The target is a flavodoxin-like domain-containing protein from Clostridium.

Target sequence: MKDIAIFVSSLTGNTQKIADAIKMDLEQKDYSVVMQDSCMIMKTLTNAQFYILCFWCRRASLDDDSKKLLAQYKNIPFLAIGTCGHYPDSDYGYKIKKNITEYINEENLCIDVFLSQGAVFPFSTEHRRNLPAHHPHHLDDDGYARHIESQNHPNETDIKNAIDFLNSYLQDSND

Starting binder, the first parent sequence: DSDDDEFPDDDEHRVLLIFYLKLRKAKEAGDRGRLRRTARSLRRWLRRNGLDYLNQEVDDMLN

This is the structural model for those sequences.
Amino acid sequence: MKDIAIFVSSLTGNTQKIADAIKMDLEQKDYSVVMQDSCMIMKTLTNAQFYILCFWCRRASLDDDSKKLLAQYKNIPFLAIGTCGHYPDSDYGYKIKKNITEYINEENLCIDVFLSQGAVFPFSTEHRRNLPAHHPHHLDDDGYARHIESQNHPNETDIKNAIDFLNSYLQDSND
Amino acid sequence: DSDDDEFPDDDEHRVLLIFYLKLRKAKEAGDRGRLRRTARSLRRWLRRNGLDYLNQEVDDMLN
């Protein structure tokens, strides 16, 4: 049995960057850690004392591989740490956190949700920017600015904030 | 607010994502031959689909 299990889903590398930094920080603190891709099919469930789900967002909720991972578990407390292209401290970011909390709580137990901005791949940004203004996926000036800012994320501050977030829940354990 | 993390559910975005991931994988592996071949295929696809304005992003990936 490991101290900590990390399940990671990452499409364009943003979530992987945060998950790797978390794993390194935990190992420097002498936790035993197993990290697995959320898309892996396992014959037996991973046993750990603490579970971290590292996700990316699709349609204001968890990505599909994170959902498939959660379907393998029941009544497990998960700490959720992930990325989205939108500003985390926004009405939309709060909607994401709420949706993820509710999704995890259906069959498991959501401890808390941390959200960092992550880079949107530039082909998507420039393609959407050049769509007609009435197109549902057209990227207006505010959206374009948000996408350009996303290129600076996840940065060292985001990673530090994710680590501090995690550690606040590990310190609450009276081990 | 539009959902920036929402993956547009259309064929053009899927193709662009696939090419992006292939280019990034080739670049990270230092495989310059594959990087150039993949970029050539993407530029051809861009031209056929009226998306030549995206060639700047291909140029950026090749640097």

Every structure and every binding outcome described here is computed, not measured.

What happens when alanine takes the place of Phe7, in the binder's leading loop?

Result: The edit is computed to be neutral, and the parent sequence stays as it is. Phe7 makes only slight contact with the target's Arg58, and Ala7 makes equally slight contact with the target's Ser124 and Arg128. The large aromatic ring probably contributes little here, since removing it costs nothing in the prediction.

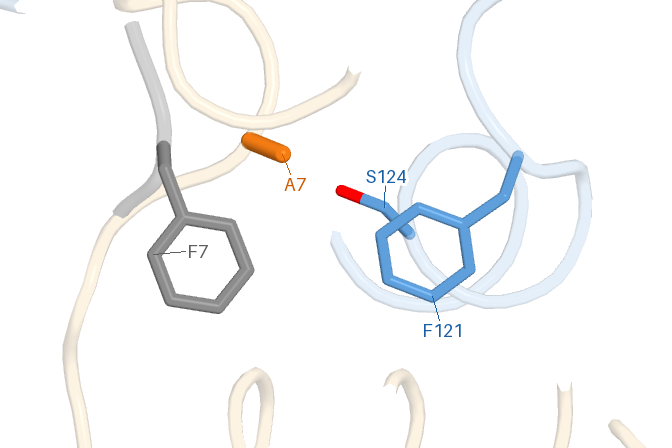
Alanine in place of Phe7, with the old side chain gray, the new one orange and the target's Phe121 and Ser124 blue; the old binder is laid onto the new pose. Dashes in these pictures mark polar contacts in a single prediction; the discussion ignores those that don't recur across predictions.

What if histidine replaces Asp9 in the loop, glutamate replaces Leu16 in helix 1, and glutamate replaces Tyr53 in helix 3?

Result: Predicted affinity decreases sharply, and the parent sequence is kept. There, Asp9 forms a salt bridge with the target's Arg59, Leu16 lies against its Phe123 and His127, and Tyr53 covers its His127 and Asn130. The variant has no reliable predicted placement, so its new contacts are unknown. One likely problem is the charge that Glu16 brings to a greasy spot, but the edits are not separated.

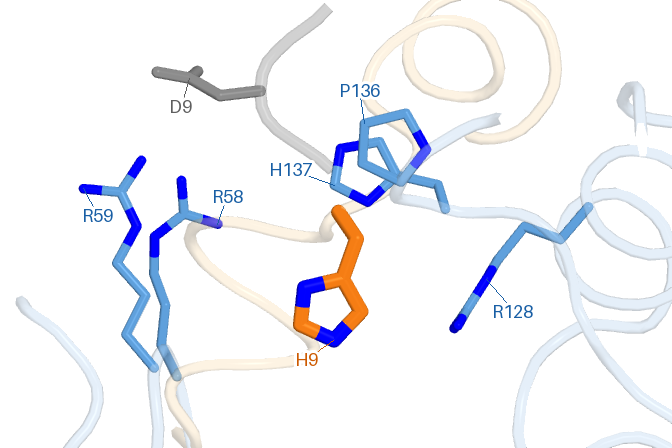
Histidine in place of Asp9, laid onto the earlier design's pose, with the target's Arg58, Arg59, Arg128, Pro136 and His137.

How does the binder fare with glycine in place of Asp5 in the loop, glutamate in place of Tyr20 in helix 1, and leucine in place of Val58 in helix 3?

Result: The trio comes out far behind in the prediction, so none of it is carried forward. Asp5 rests on the target's Cys57, while Gly5 only grazes its Arg128. Glu20 keeps the contacts of Tyr20 with the target's Phe121 and Phe123 but loses Thr12; Leu58 still meets Phe123. The whole pose shifts, and the binder's Arg24 trades its hydrogen bond to the backbone of Thr12 for contact with Phe121. A charged glutamate probably suits those aromatic rings poorly, though the round cannot isolate it.

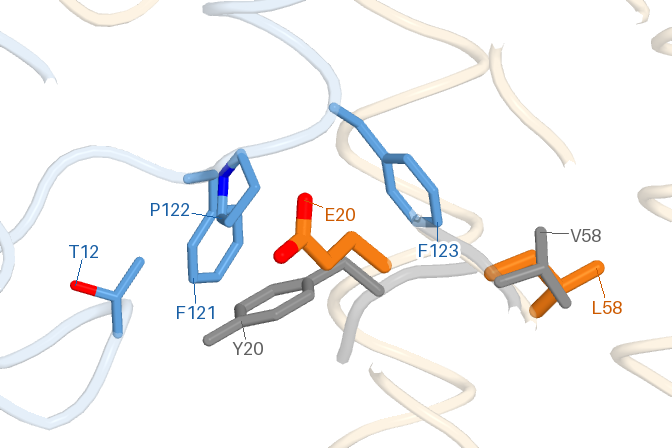
Glutamate in place of Tyr20 and leucine in place of Val58, with the target's Thr12, Phe121, Pro122 and Phe123.

Can the binder take phenylalanine in place of Asp1, lysine in place of Ser2 and glutamate in place of Phe7, all in the loop, plus isoleucine in place of Arg24 in helix 1?

Result: It comes out level in the prediction, and the parent sequence is unchanged. Phe1 loses a slight touch on the target's Tyr92, and Lys2 gains one on its Asp140. Glu7 brushes the target's Leu11 and Trp56 instead of Arg58. Ile24, whose side chain cannot hydrogen bond, gives up the bond to the backbone of Thr12, while the binder's Tyr20 gains contact with Pro122. Small losses and gains may offset each other.

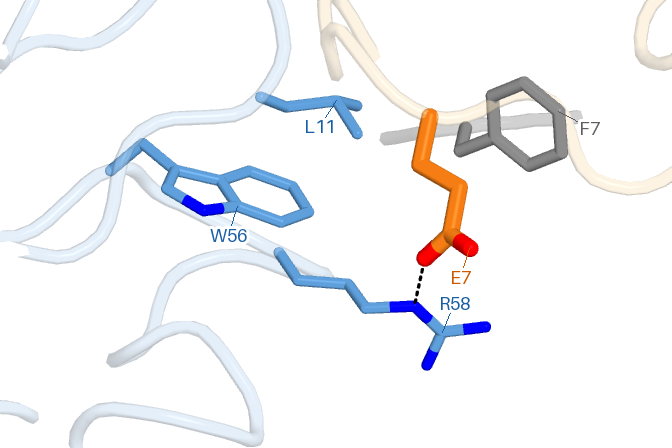
Glutamate in place of Phe7, with the target's Leu11, Trp56 and Arg58.

What follows from serine in place of Asp5 and isoleucine in place of Pro8 in the loop, with glycine in place of Leu54 in helix 3?

Result: This combination is computed to be strongly unfavorable, and the parent sequence stands. Its Asp5 sits on the target's Cys57, Pro8 on Arg128 and His137, and Leu54 on Glu126 and His127. No trustworthy pose emerges for the variant. Glycine has no side chain to fill the place of Leu54, which may contribute, but the shares of the three edits stay unknown.

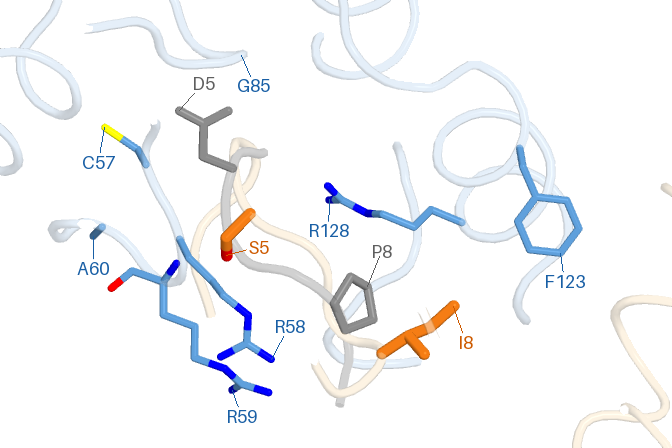
Serine in place of Asp5 and isoleucine in place of Pro8, with the target's Cys57, Arg58, Arg59, Ala60, Gly85, Phe123 and Arg128.

And glutamate in place of Asp3, serine in place of Pro8, and methionine in place of Tyr20?

Result: Predicted affinity decreases by a large margin, and all three edits are dropped. In the parent sequence, Asp3 has only light contact with the target, Pro8 rests on its Arg128 and His137, and Tyr20 reaches its Thr12, Phe121 and Phe123. The variant's placement is too uncertain to read. Methionine is greasy but not aromatic, so it may replace Tyr20 poorly; the round does not prove it.

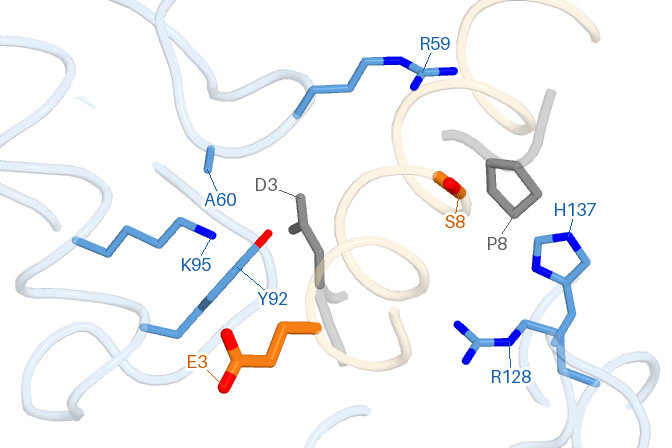
Glutamate in place of Asp3 and serine in place of Pro8, with the target's Arg59, Ala60, Tyr92, Lys95, Arg128 and His137.

Does the binder gain or lose with aspartate in place of Ser2 in the loop, and leucine in place of Tyr53 and glutamine in place of Glu57 in helix 3?

Result: It comes out clearly behind in the prediction, and the parent sequence remains. Leu53 keeps contact with the target's Asn130 but not His127, perhaps because it is smaller than tyrosine. Gln57 still meets Phe123 and Glu126, adds Pro122, and removes a negative charge that lay close to Glu126. Asp2 makes slight new contacts, and the binder's Tyr20 loses Thr12. Which edit does the harm is not settled.

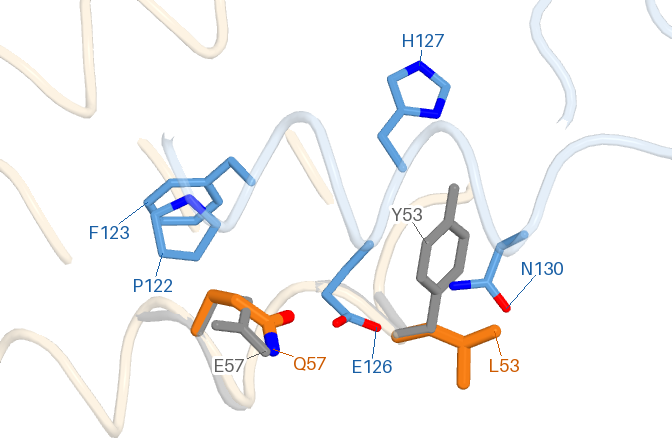
Glutamine in place of Glu57 and leucine in place of Tyr53, with the target's Pro122, Phe123, Glu126, His127 and Asn130.

What do serine in place of Asp1, aspartate in place of Phe7, and glutamate in place of His13 at the start of helix 1 do together?

Result: Together they are computed to be favorable, a plain gain, and all three enter the new parent sequence. Asp7 forms a salt bridge with the target's Arg58 and packs against Trp56. Glu13 forms one with Arg128 and hydrogen bonds to Ser124, where His13 only made contact. Opposite charges probably help, though the round does not separate the edits, and the earlier Glu7 made no such bridge. Ser1 touches the target only lightly.

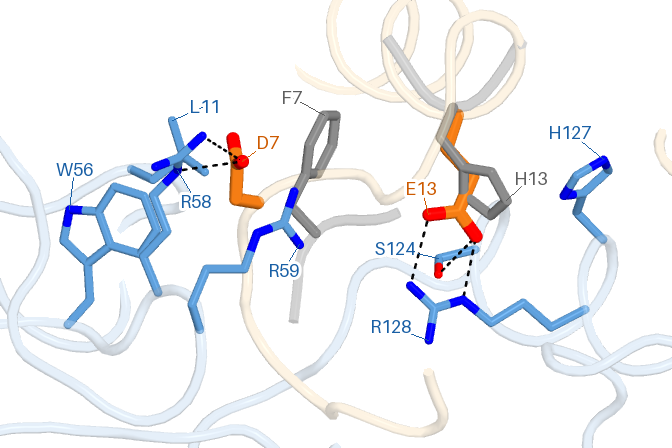
Glutamate in place of His13 and aspartate in place of Phe7, with the target's Leu11, Trp56, Arg58, Arg59, Ser124, His127 and Arg128.

How does this parent sequence respond to glycine in place of Leu16, glutamate in place of Leu23 and lysine in place of Arg24, all in helix 1, with leucine in place of Tyr53 in helix 3?

Result: It comes out far behind in the prediction, and nothing is kept. The parent's Leu16 contacts the target's Phe123 and His127, Leu23 also meets Phe123, Arg24 hydrogen bonds to the backbone of Thr12, and Tyr53 covers His127 and Asn130. The model cannot place the variant with confidence. Losing the greasy side chain at position 16 is one plausible cause among four edits.

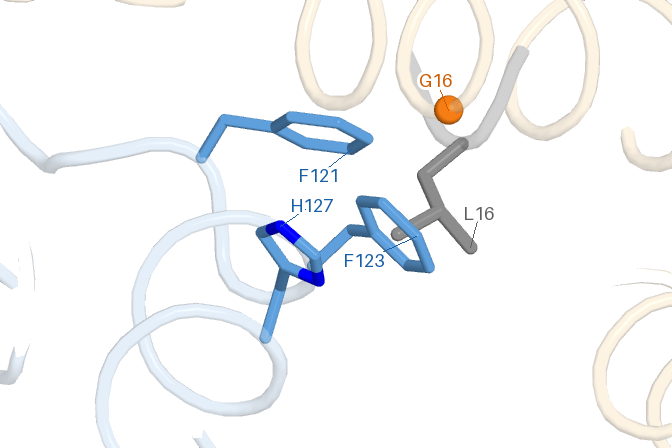
Glycine in place of Leu16, with the target's Phe121, Phe123 and His127.

What about asparagine in place of Glu6 and tryptophan in place of Asp10 in the loop, tyrosine in place of Leu16 in helix 1, and lysine in place of Leu54 in helix 3?

Result: Predicted affinity decreases greatly, and the parent sequence holds. Its Glu6 hydrogen bonds to the target's Thr12 and Asn14 and lies against Leu11 and Trp56; Leu16 and Leu54 both contact Phe123 and His127. Asp10 hardly meets the target. The variant's pose is unreliable. Tyrosine is bulkier than leucine and may crowd position 16, but the effects remain entangled.

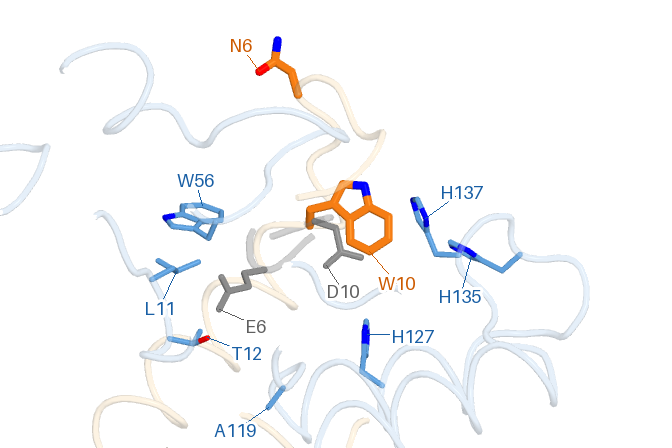
Asparagine in place of Glu6 and tryptophan in place of Asp10, laid onto the earlier design's pose, with the target's Leu11, Thr12, Trp56, Ala119, His127, His135 and His137.

Where do proline in place of Asp11 and methionine in place of Leu23 in helix 1, phenylalanine in place of Leu42 in helix 2, and glutamine in place of Glu57 in helix 3 lead?

Result: The set comes out plainly ahead in the prediction, and all four edits join the parent sequence. Pro11, like Asp11, has no steady target contact, and Met23 loses the target's Phe123. Phe42 and Gln57 keep their predecessors' contacts. Elsewhere, the binder's Asp9 adds a salt bridge with Arg58, and Glu6 hydrogen bonds to the backbone of Thr12. Removing the like charge near Glu126 may help, but Gln57 also appears in a losing set, so it earns no separate credit.

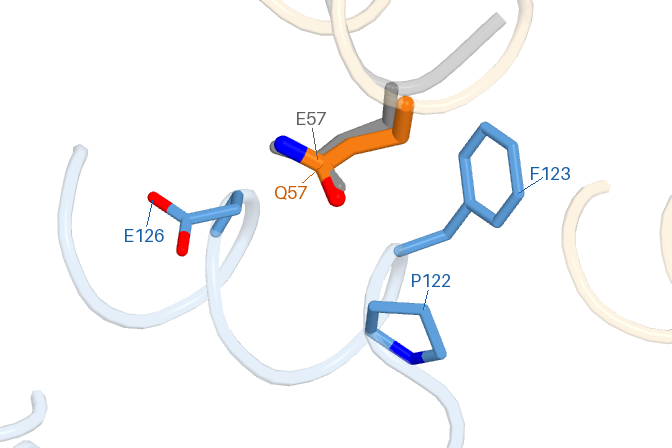
Glutamine in place of Glu57, with the target's Pro122, Phe123 and Glu126.

Does glutamine in place of Arg24, in helix 1, matter by itself?

Result: Yes: the edit is computed to be favorable, again a plain gain, and Gln24 enters the parent sequence. Both side chains hydrogen bond to the backbone of the target's Thr12, so the positive charge is apparently not needed for that bond. The binder's Pro8 also gains contact with Phe121. These contacts do not fully explain the improvement.

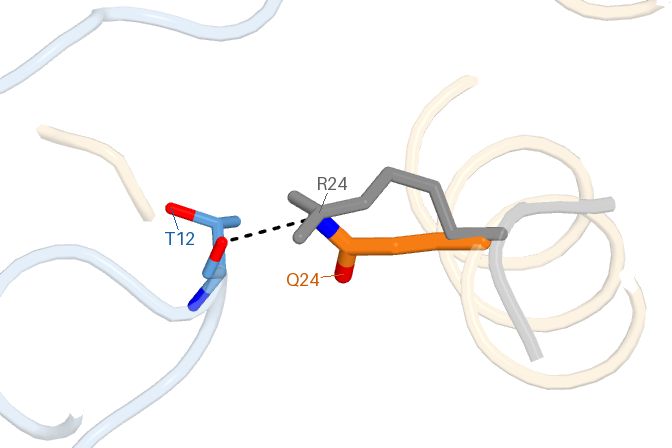
Glutamine in place of Arg24, with the target's Thr12.

What if aromatic residues spread: tyrosine in place of Asp9 in the loop, phenylalanine in place of Tyr20 in helix 1, and tyrosine in place of both Leu54 and Val58 in helix 3?

Result: Predicted affinity decreases steeply, and the parent sequence is retained. Tyr9 gains broad contact, including with the target's His127 and His137, but lacks the charge behind Asp9's salt bridges with Arg58 and Arg59. Phe20 keeps the target's phenylalanines but loses Thr12. Tyr54 swaps Glu126 and His127 for Asn130, and Tyr58 adds Glu126 to Phe123. The pose shifts too. The lost charge pairing is a likely factor, not an isolated one.

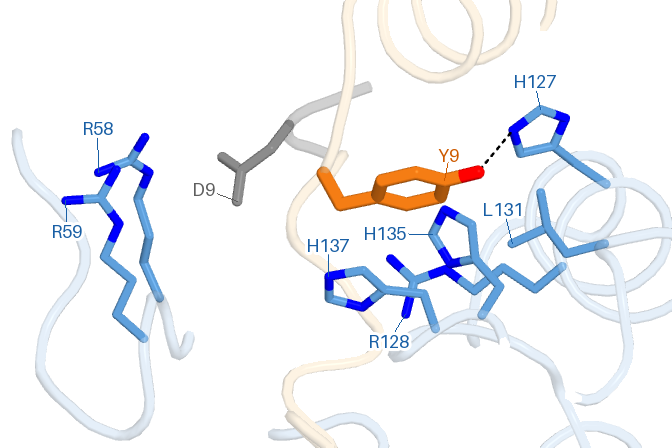
Tyrosine in place of Asp9, with the target's Arg58, Arg59, His127, Arg128, Leu131, His135 and His137.

Is valine in place of Phe42, in helix 2, any different?

Result: Hardly: the prediction puts the two level, and Phe42 stays in the parent sequence. Phe42 packs against the target's Phe123, whereas the smaller Val42 has no steady contact. The binder's Met23 picks up Phe123, which may compensate, while Met61 loses it and Leu16 loses Phe121.

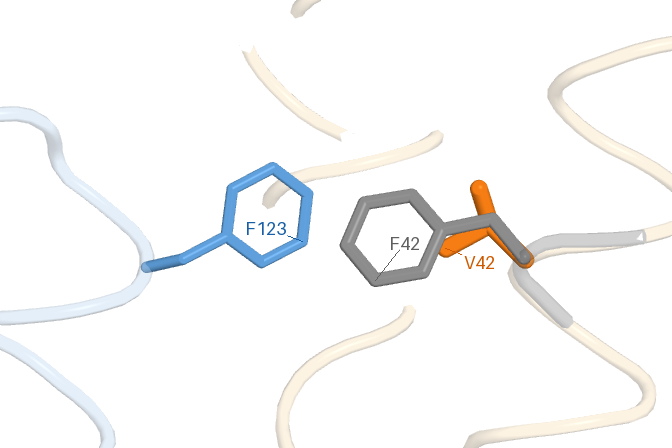
Valine in place of Phe42, with the target's Phe123.

How well does the binder tolerate tyrosine in place of Ser1 in the loop, with arginine in place of Leu51, arginine in place of Tyr53 and methionine in place of Val58, all in helix 3?

Result: Badly: the set comes out far behind in the prediction and is not adopted. Tyr1 loses the backbone hydrogen bond to the target's Tyr92. Arg51 gains His127, Arg53 keeps only Asn130, and Met58 loses Phe123. The binder's Glu12 and Glu13 also lose their hydrogen bonds to His127. Arginine lacks tyrosine's aromatic ring, which may weaken position 53, but no edit can be singled out.

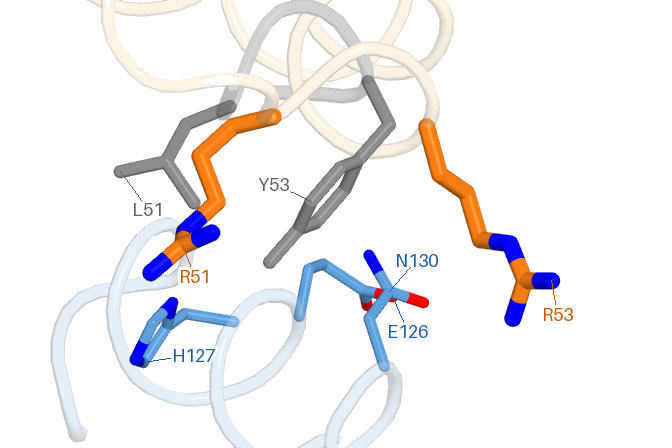
Arginine in place of Tyr53 and arginine in place of Leu51, with the target's Glu126, His127 and Asn130.

What do tryptophan in place of Leu16 and threonine in place of Gln24, in helix 1, and tryptophan in place of Leu54, in helix 3, bring?

Result: They are computed to be strongly unfavorable, and the parent sequence is unchanged. Trp16 keeps the target's Phe121 and Phe123 but loses His127. Thr24, probably too short, drops the bond to the backbone of Thr12. Trp54 gains Pro122 and Phe123 but loses His127, and the binder's Tyr20 loses those same two residues. The separate effects remain unknown.

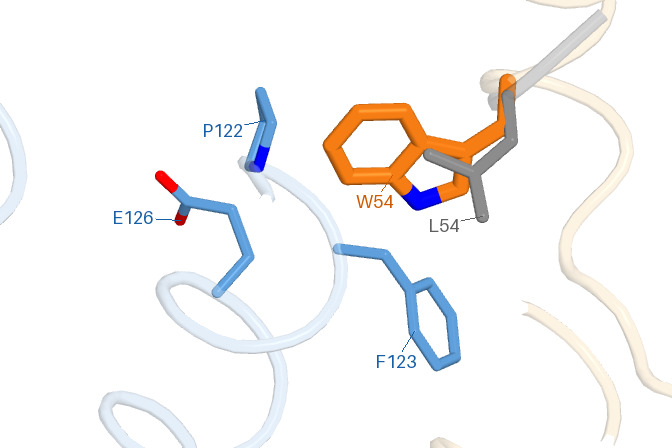
Tryptophan in place of Leu54, with the old binder laid onto the new pose and the target's Pro122, Phe123 and Glu126.

What does aspartate in place of Tyr20, in helix 1, do alone?

Result: Predicted affinity decreases severely, and Tyr20 stays. It touches the target's Thr12, Phe121, Pro122 and Phe123; Asp20 keeps only Phe123. A small, charged side chain is likely a poor match for this largely aromatic surface. The binder's Asp3 also loses hydrogen bonds to His137 and His147.

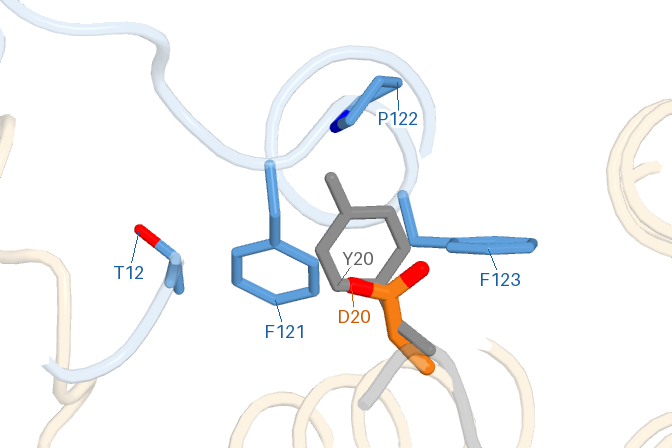
Aspartate in place of Tyr20, with the target's Thr12, Phe121, Pro122 and Phe123.

Is tyrosine in place of Leu17, also in helix 1, an improvement?

Result: No, it comes out far behind in the prediction, and the parent sequence keeps Leu17. Tyr17 retains the target's Phe121, adds Leu11 and Thr12, and hydrogen bonds to the backbone of Leu11. Yet the binder's Asp3 loses its salt bridge with Arg128 and its hydrogen bonds to His137 and His147. The larger side chain may disturb the fit, so added local contact does not guarantee a better prediction.

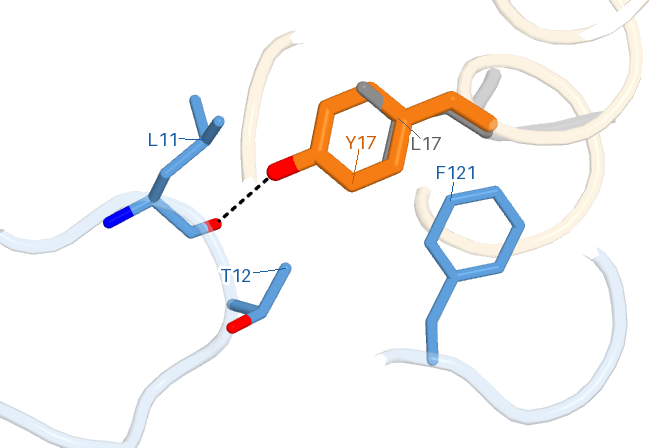
Tyrosine in place of Leu17, with the target's Leu11, Thr12 and Phe121.

The best design overall is the parent sequence that gained Gln24, predicted to bind far better than the starting binder: SSDDDEDPDDPEERVLLIFYLKMQKAKEAGDRGRLRRTARSFRRWLRRNGLDYLNQQVDDMLN

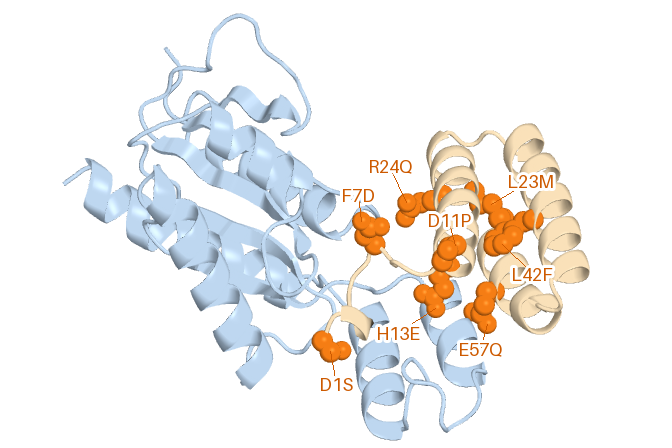
The whole final complex, target pale blue and binder pale orange, with side chains that differ from the start as orange spheres.

What does this target want from a binder? The predictions favor a greasy, partly aromatic face against the target's Phe121, Phe123 and His127. Tyr20 and Leu17 have the clearest support, since single edits there cost much. Leucine at 16 and 54, tyrosine at 53 and valine at 58 are also favored, but every replacement tried there came in a losing combination. Position 42 is more forgiving: phenylalanine and valine score alike.

Around that face, the predictions favor acids facing the target's arginines: Asp7 and Asp9 near Arg58, Asp9 near Arg59, and Asp3 and Glu13 near Arg128. Glu6 suits Thr12 and Asn14, although its one replacement was not tested alone. At 24, glutamine is favored over arginine, while neutral glutamine at 57 avoids a like charge near Glu126, with mixed evidence. What to avoid is charge in place of Tyr20, extra bulk at Leu17 and, more tentatively, loss of the acids that pair with the arginines.